Arg125 and its neighbors: a nanobody on a bacterial peptidase domain

Start with Arg125 of the target, a positively charged residue on a strand, in a site that also offers greasy side chains and several acids. The target is a Peptidase S8/S53 domain-containing protein from Novosphingobium, and the sequence shown may be one domain of it. Leu99, Leu147 and Val199 supply hydrophobic surface; Glu3, Glu65, Asp98 and Glu120 supply negative charge; the chain's first residues, Met1 to Val5, form one edge, and a loop through Cys122, Pro123 and Ala124 forms another.

The binder is a nanobody, numbered sequentially along the chain. Its first loop lies near Arg125, its second near the Pro123 loop, and its third near the target's N-terminus. Nothing here is measured: the structures are modelled, and each effect on binding is a prediction drawn from those models.

Target sequence: MGERVRIVVIDSGVHLDHPHILADRILPGVMILSDGTIVDEHDACRDRLGHGTAVTAAIQELAPEADILPIRVFREGLRASARALVTAIDWAGRHGADLVNCSLGTANPAHAALFDHAVEICPARVVAPLMAAEDMPCWPGQCSGVLAVGLDWEVPRGQVRQKDGVLYASGYPRPIPGVPQRRNLHGISFATAQVAGLVASGRL

Starting binder, our first parent sequence: QVQLVESGGGLVQPGRSLRLSCAASGYMVSIMRSAWYRQAPGKQRELVASIRFNGKTTYADSVKGRFTISRDNGKNTVYLQMNSLKPEDTAVYYCNVLSKRYWGQGTQVTVSS

Backbone model:
Amino acid sequence: MGERVRIVVIDSGVHLDHPHILADRILPGVMILSDGTIVDEHDACRDRLGHGTAVTAAIQELAPEADILPIRVFREGLRASARALVTAIDWAGRHGADLVNCSLGTANPAHAALFDHAVEICPARVVAPLMAAEDMPCWPGQCSGVLAVGLDWEVPRGQVRQKDGVLYASGYPRPIPGVPQRRNLHGISFATAQVAGLVASGRL
Amino acid sequence: QVQLVESGGGLVQPGRSLRLSCAASGYMVSIMRSAWYRQAPGKQRELVASIRFNGKTTYADSVKGRFTISRDNGKNTVYLQMNSLKPEDTAVYYCNVLSKRYWGQGTQVTVSS
């Protein structure tokens, strides 16, 4: 076996004590503020929302041997500035990422050129949602060279369907025992996570 | 499972050319970075050339201008065209995909009079 694949996860961070998390595979990460300031203090990338933990768990379920390098950009809600996202992509490329999981994108097309540049110079492969919602394109998922992800609720977890250069996957996260899936988090970010996991484990 | 099969190695005289092939199965070579490494006896394995998913290439200084990495996505194959071979190019050449995760078995290249 060779070296581990390194996946940067741009989300709300990771809660290391969560039973679905393989904590030994979580590298020290950073937080990036709306103005692009990078914070690498103790606990800067600890999840306070749960979303990044669920995304990371979905990735680790498929790619348990990969190293995970979290970047926390979602702090009090599932929102981040374009500057924070672009800074996160650049940071990931400078820190040895093989793959960058960008859980959500911005729907503002005025930012397209910033993302096109960030993706072009990043040595890692970026995986991101094509759409924020139906009929709502988002970035970086719309950029050339990004591994664009769409939702297909008919695709079983752990599988993908390719159509027109887009990878479609389930929006369901890893099930939590005793919690109905409808009450669990779900959406495009979990389809993105599953694609990242399949790439990192050599199953795609 | 991911399989990488190298071919095209052999014994050649200095100044001649060889083309190495790395046929992949169970993995699409277009998804991530692919690379060729080499290891001469008694030396560490070193990067020779790489090609990113977007087609951008990099080369070790010792092979720039002589070696060309390329990819055929339809055949799921990565190539290394080696021109103007020198004795110091003698090594086992390895195909590598998915960072340093998966390796082929290697193919011997020997450049000797």

1. The first mutant carries two mutations: leucine in place of Ile31 in the first loop, and tyrosine in place of Arg52 in the second. Ile31 hydrogen-bonds to Arg125 through its backbone and rests against Val199. Arg52 lies against Pro123, and its side chain hydrogen-bonds to the backbone of Cys122. The pair is predicted to improve binding, so both mutations enter the parent sequence. Leu31 keeps the backbone bond and now meets Leu147; Tyr52 stays against Pro123, while the binder's Asn54 takes up the bond to Cys122. An aromatic ring suits a proline surface, which may help, but the two contributions aren't separated here.

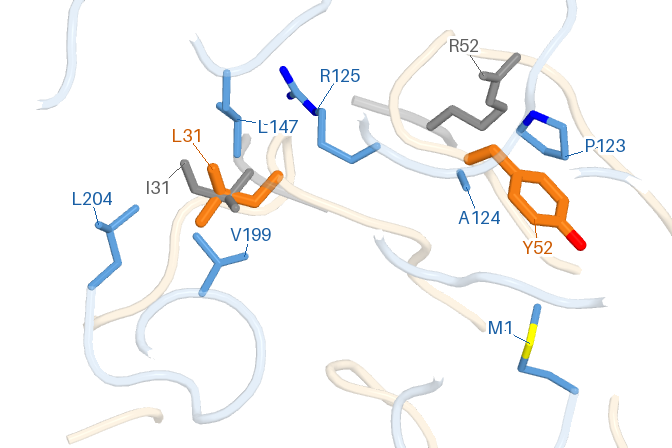
Leucine in place of Ile31 and tyrosine in place of Arg52, with the old side chains in gray, the new ones in orange and target residues including Pro123, Arg125, Leu147 and Val199 in blue. Only one of the repeated predictions is pictured each time, with dashes for its possible hydrogen bonds; only those that persist from model to model count as bonds in the text.

2. Next come tyrosine in place of Ser99 and serine in place of Tyr102, both in the third loop. The side chain of Ser99 hydrogen-bonds to the backbone of Gly2 and Glu3, and the residue sits against Arg4 and Val5. Tyr102 just grazes Ser201. Together the mutations are predicted to impair binding badly. Tyr99 retains only Val5, and Ser102 has no lasting contact. My inference is that tyrosine is too bulky for the place serine occupies, though the change at 102 came with it.

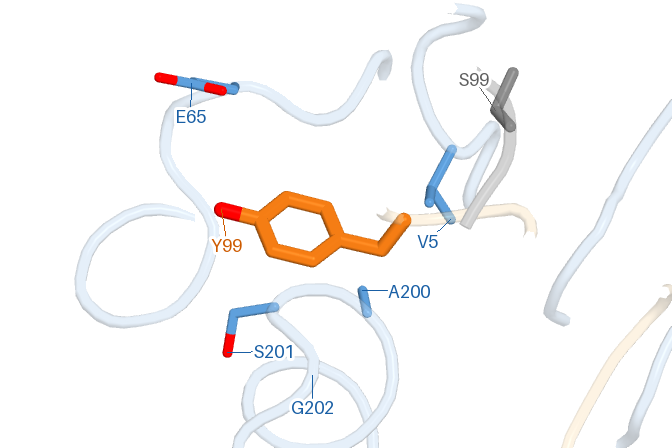
Tyrosine in place of Ser99, with the old binder laid onto the new pose and target residues Val5, Glu65, Ala200, Ser201 and Gly202 drawn.

3. This mutant has aspartate in place of Ser30 and phenylalanine in place of Leu31. Both old residues hydrogen-bond to Arg125 through their backbones, and Leu31 also lies against Leu147. Binding is again predicted to suffer heavily. Yet both backbone bonds survive, and Phe31 even adds Leu204 to its contacts. Elsewhere, Ser99 loses its bond to Gly2 while Lys100 gains contact with that residue. These contacts don't account for so large a drop, and the two mutations can't be told apart.

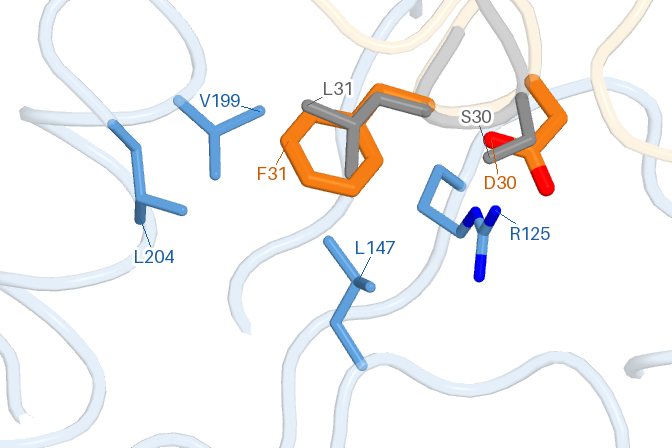
Phenylalanine in place of Leu31 and aspartate in place of Ser30, with target residues Arg125, Leu147, Val199 and Leu204.

4. Now the second loop: tryptophan in place of Lys56. The lysine side chain hydrogen-bonds to the backbone of Ile121, close to the acidic Glu120. The mutation is predicted to impair binding. Trp56 lies against Ile121 but doesn't keep the hydrogen bond. Losing a positive charge near Glu120 is a plausible reason.

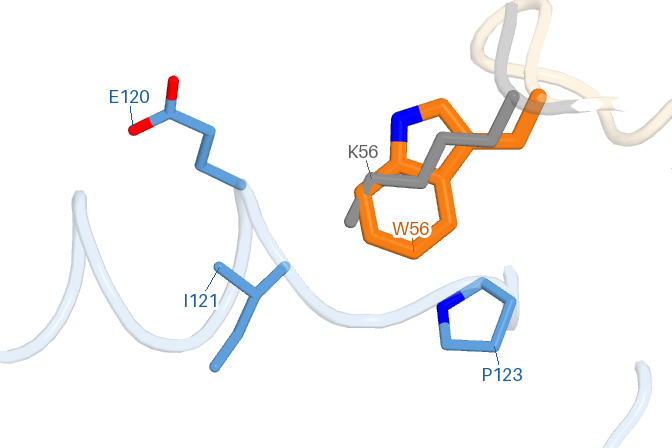
Tryptophan in place of Lys56, with target residues Glu120, Ile121 and Pro123.

5. Aspartate in place of Ser30 returns, this time beside tryptophan in place of Arg33. Ser30 holds its backbone bond to Arg125, and Arg33 rests on Met1. The prediction is weaker binding than the parent sequence gives. Trp33 still covers Met1 and gains a hydrogen bond to Asp98, and Ala35 reaches Met1 too. On the other side, Tyr52 and Phe53 come away from Pro123, and Asn54 loses its bond to the Cys122 backbone. That loss of contact around Pro123 probably outweighs the gains; which mutation causes it is unknown.

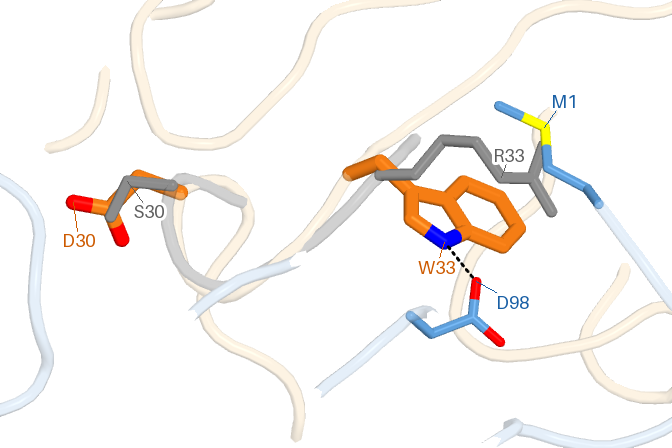
Tryptophan in place of Arg33 and aspartate in place of Ser30, with target residues Met1 and Asp98.

6. A single mutation follows: isoleucine in place of Leu31, which restores the starting residue while Tyr52 stays. Leu31 offers its backbone bond to Arg125 and its side chain to Leu147. This mutant, too, is predicted to impair binding. Ile31 touches both Leu147 and Val199, but the backbone bond to Arg125 is gone, as is Asn54's bond to Cys122. The two side chains are equally greasy, so the difference is likely one of shape. It also suggests that leucine contributed to the first mutant's gain.

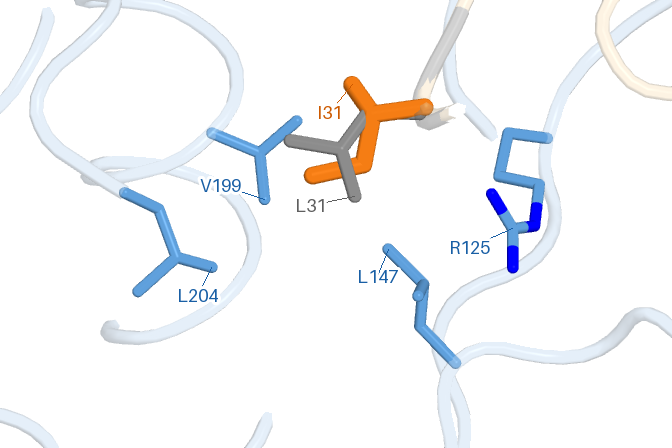
Isoleucine in place of Leu31, with target residues Arg125, Leu147, Val199 and Leu204.

7. Here glycine stands in place of Leu31 and tyrosine in place of Lys100. Leu31 makes the contacts just described, and Lys100 lies against the acidic Glu3. Predicted binding falls steeply, and the model no longer settles on a trustworthy placement, so there are no new contacts to read. Glycine removes a hydrophobic side chain and tyrosine removes a positive charge; either loss could matter, and the pair doesn't say which.

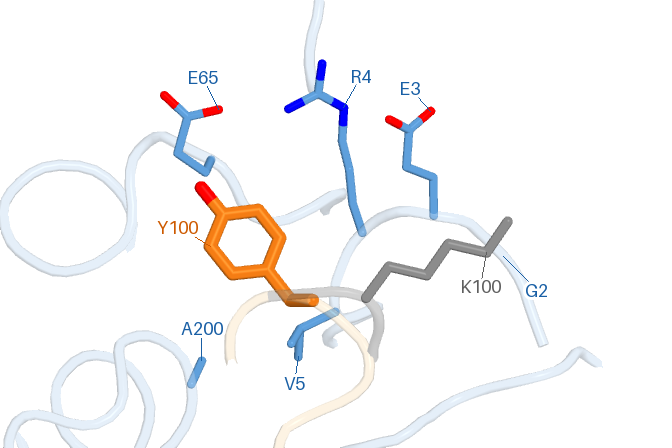
Tyrosine in place of Lys100, with the mutant laid onto the earlier design's pose and target residues including Gly2, Glu3, Arg4 and Val5.

8. Back to position 99, with aspartate in place of Ser99. The serine side chain hydrogen-bonds to the backbone of Gly2 and Glu3, and the residue touches Arg4 and Val5. The mutation is predicted to impair binding severely, again without a reliable pose. A likely reason is charge: aspartate brings a negative group close to Glu3 and Asp98.

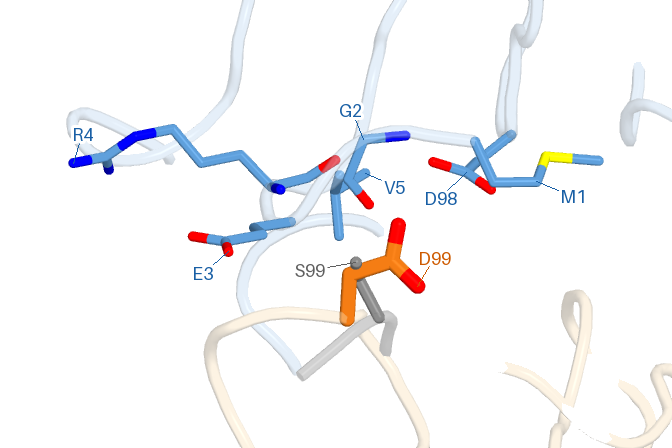
Aspartate in place of Ser99, with target residues including Gly2, Glu3, Arg4, Val5 and Asp98.

9. Asparagine in place of Met32 tests the first loop's hydrophobic contact. Met32 reaches Asp98, Leu99 and Val199. The model predicts a large loss of binding, and no dependable pose remains. Asparagine is polar, and presumably a poor partner for Leu99 and Val199.

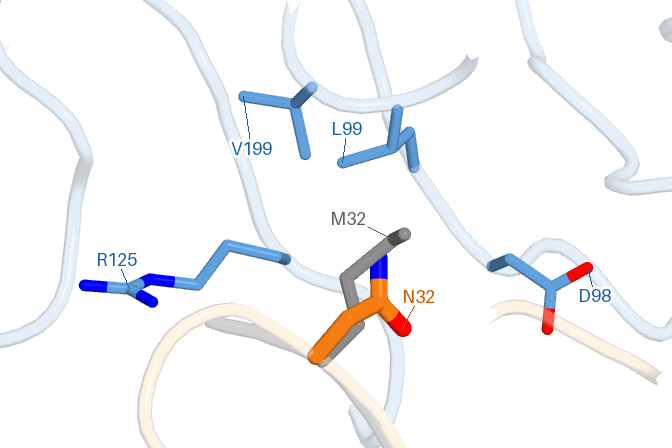
Asparagine in place of Met32, with target residues Asp98, Leu99, Arg125 and Val199.

10. In the third loop, valine now sits in place of Arg101. The arginine lies on Ser201, and its side chain hydrogen-bonds to that residue's backbone. Binding is predicted to weaken. Val101 finds no steady partner, as one might expect of a shorter, nonpolar side chain that cannot make the same hydrogen bond.

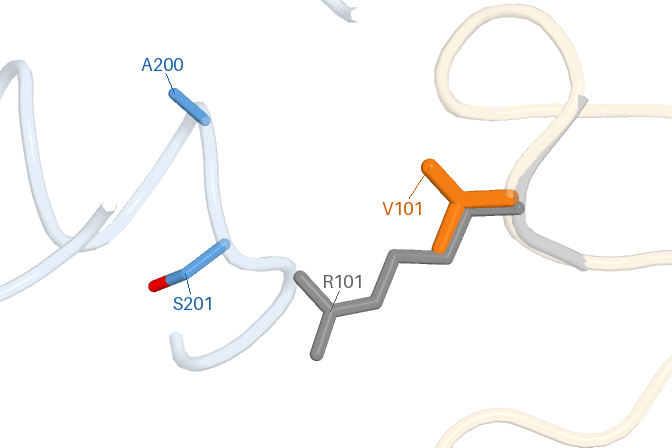
Valine in place of Arg101, with target residues Ala200 and Ser201.

11. The next mutation is valine in place of Phe53 in the second loop. Phe53 spreads over Pro123, Ala124, Arg125 and Gly145. This mutant is predicted to improve binding by a wide margin, and valine joins the parent sequence alongside Leu31 and Tyr52. Val53 keeps Ala124 and Arg125 and forms a backbone-to-backbone hydrogen bond with Pro123. Asn54 now bonds to the Ile121 backbone and touches Cys122 and Pro123. The smaller side chain may let this loop sit better against the target.

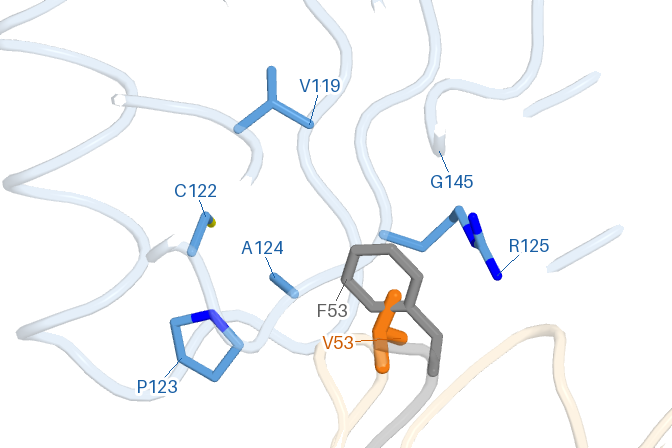
Valine in place of Phe53, with target residues including Cys122, Pro123, Ala124, Arg125 and Gly145.

12. Glycine in place of Ser99 removes the side chain there. In this parent sequence, that side chain hydrogen-bonds to the backbone of Gly2 and Arg4, and the residue lies on Arg4 and Val5. Predicted binding is essentially unchanged, so the parent sequence stands. Gly99 only skims residues 2 to 5, and Arg33 leaves Met1. The serine's hydrogen bonds therefore seem to add little overall.

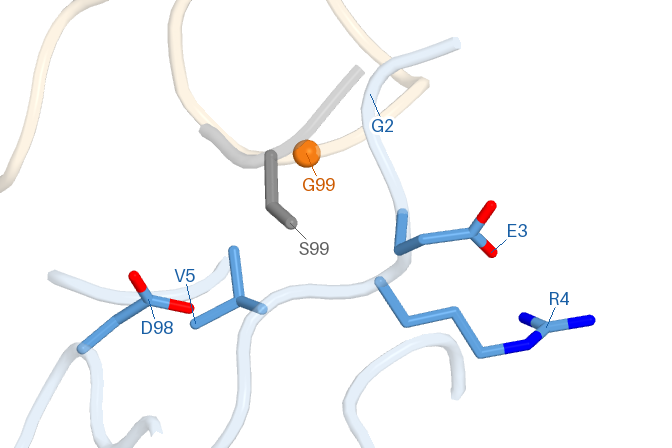
Glycine in place of Ser99, with target residues Gly2, Glu3, Arg4, Val5 and Asp98.

13. Position 56 returns, with alanine in place of Lys56. In the current parent sequence, this lysine has no steady contact. Even so, the mutation is predicted to impair binding. Ala56 touches nothing either, while Ser99 exchanges its bond to Gly2 for one to Asp98. The contacts don't explain the result, though losing positive charge in the neighborhood of Glu120 could contribute.

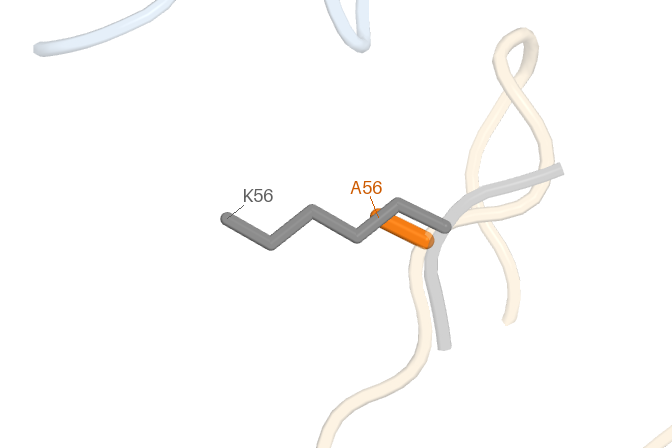
Alanine in place of Lys56, where no target residue is close enough to be drawn.

14. Leucine in place of Lys100 comes next; the lysine lies along Glu3. The mutant is predicted to bind less well. Leu100 stays on Glu3 and adds a backbone-to-backbone hydrogen bond with it, but Ser99 loses its bond to Gly2. Leucine can't offer Glu3 a positive charge, which is the likely cost.

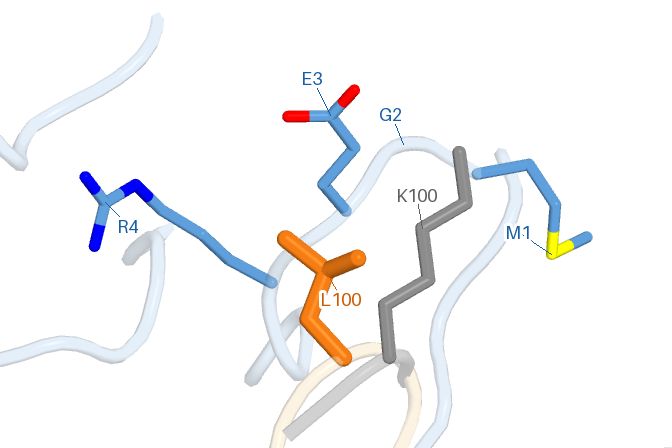
Leucine in place of Lys100, with target residues Met1, Gly2, Glu3 and Arg4.

15. Now aspartate in place of Arg101, which brushes Glu65, Ala200 and Ser201. The forecast is a severe loss of binding. Asp101 has no steady contact; nearby, Arg33, Leu98 and Ser99 each lose a contact, despite new ones from Lys100, Tyr102 and Trp103. Reversing the charge near Glu65 is a reasonable explanation.

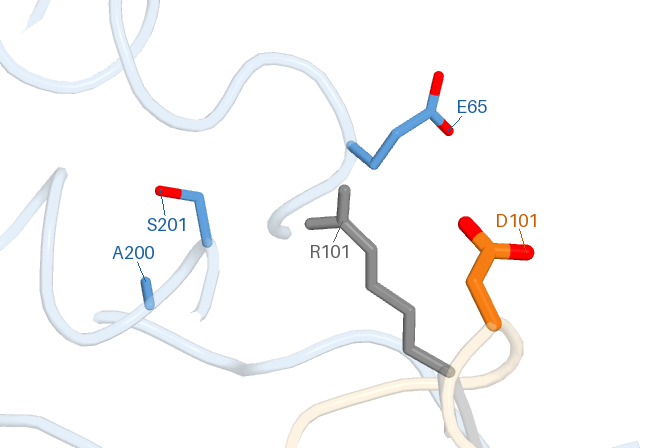
Aspartate in place of Arg101, with target residues Glu65, Ala200 and Ser201.

16. Histidine in place of Arg101 is the milder-looking relative of that mutation, starting from the same light contacts. It too is predicted to impair binding greatly. His101 finds no steady partner, and Arg33, Leu98 and Ser99 lose the same contacts as before, while Trp103 gains Met1. Histidine is shorter and usually uncharged, which fits a loss, but the contacts don't explain its size.

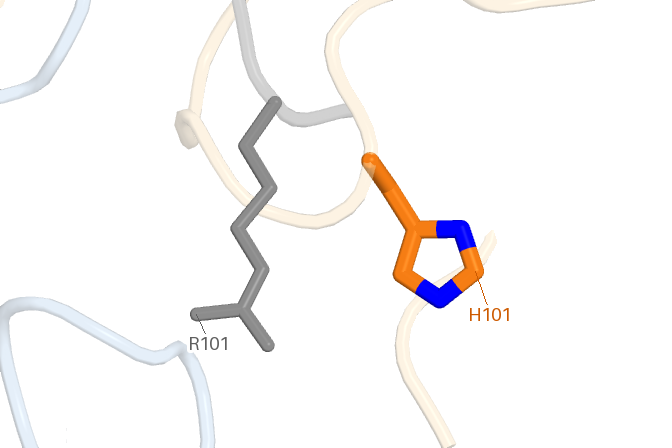
Histidine in place of Arg101, with the old binder laid onto the new pose and no target residue close enough to be drawn.

17. This mutant pairs leucine in place of Val29 with leucine in place of Met32. Val29 has no steady contact; Met32 touches Val5, Asp98, Leu99 and Val199. The pair is predicted to impair binding. Leu32 keeps all but Val5, Tyr27 gains Gly202, and Ser99 loses both Gly2 and Val5. Leucine's shorter reach may explain the loss of Val5, but the change at 29 can't be excluded.

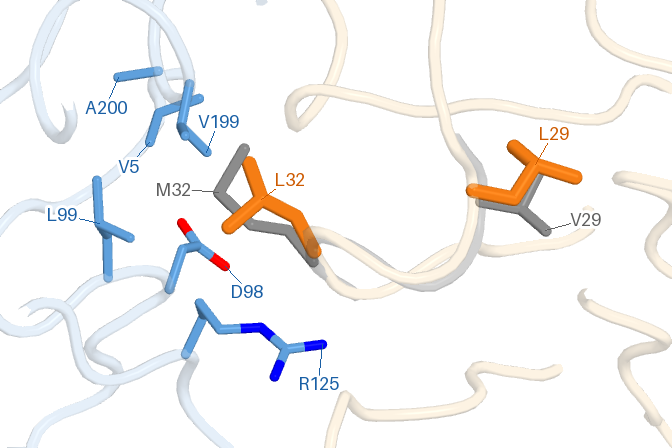
Leucine in place of Met32 and leucine in place of Val29, with target residues including Val5, Asp98, Leu99 and Val199.

The best design overall is thus the parent sequence from mutant 11, carrying Leu31, Tyr52 and Val53. It is predicted to bind far better than the starting binder.

Final binder: QVQLVESGGGLVQPGRSLRLSCAASGYMVSLMRSAWYRQAPGKQRELVASIYVNGKTTYADSVKGRFTISRDNGKNTVYLQMNSLKPEDTAVYYCNVLSKRYWGQGTQVTVSS

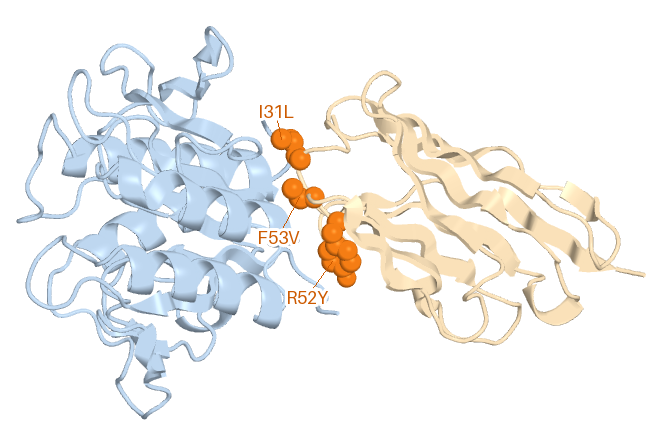
The whole final complex, with the target in pale blue, the binder in pale orange and the side chains that differ from the start as orange spheres.

So what does this target want from a binder? In the first loop, the predictions favor leucine at 31, beside Arg125 and Leu147, over isoleucine; phenylalanine and glycine fared badly, but only in pairs. At 32 they favor methionine against Leu99 and Val199, and asparagine is one to avoid. In the second loop, valine at 53 is clearly preferred to phenylalanine, with Asn54 holding the Cys122 loop. Tyrosine at 52 looks suitable, though it was never tested alone. Lysine is worth keeping at 56, even where its contacts don't show why.

In the third loop, position 99 wants something small and uncharged: serine and glycine are predicted to do about equally well, aspartate far worse. Positive charge is favored at 100, facing Glu3, and arginine at 101, near Glu65 and Ser201, outperforms valine, aspartate and histidine. The broad lesson is to match the greasy center with well-shaped hydrophobic side chains, keep positive charge near the acids, and avoid adding bulk or negative charge where the third loop meets the target's N-terminus.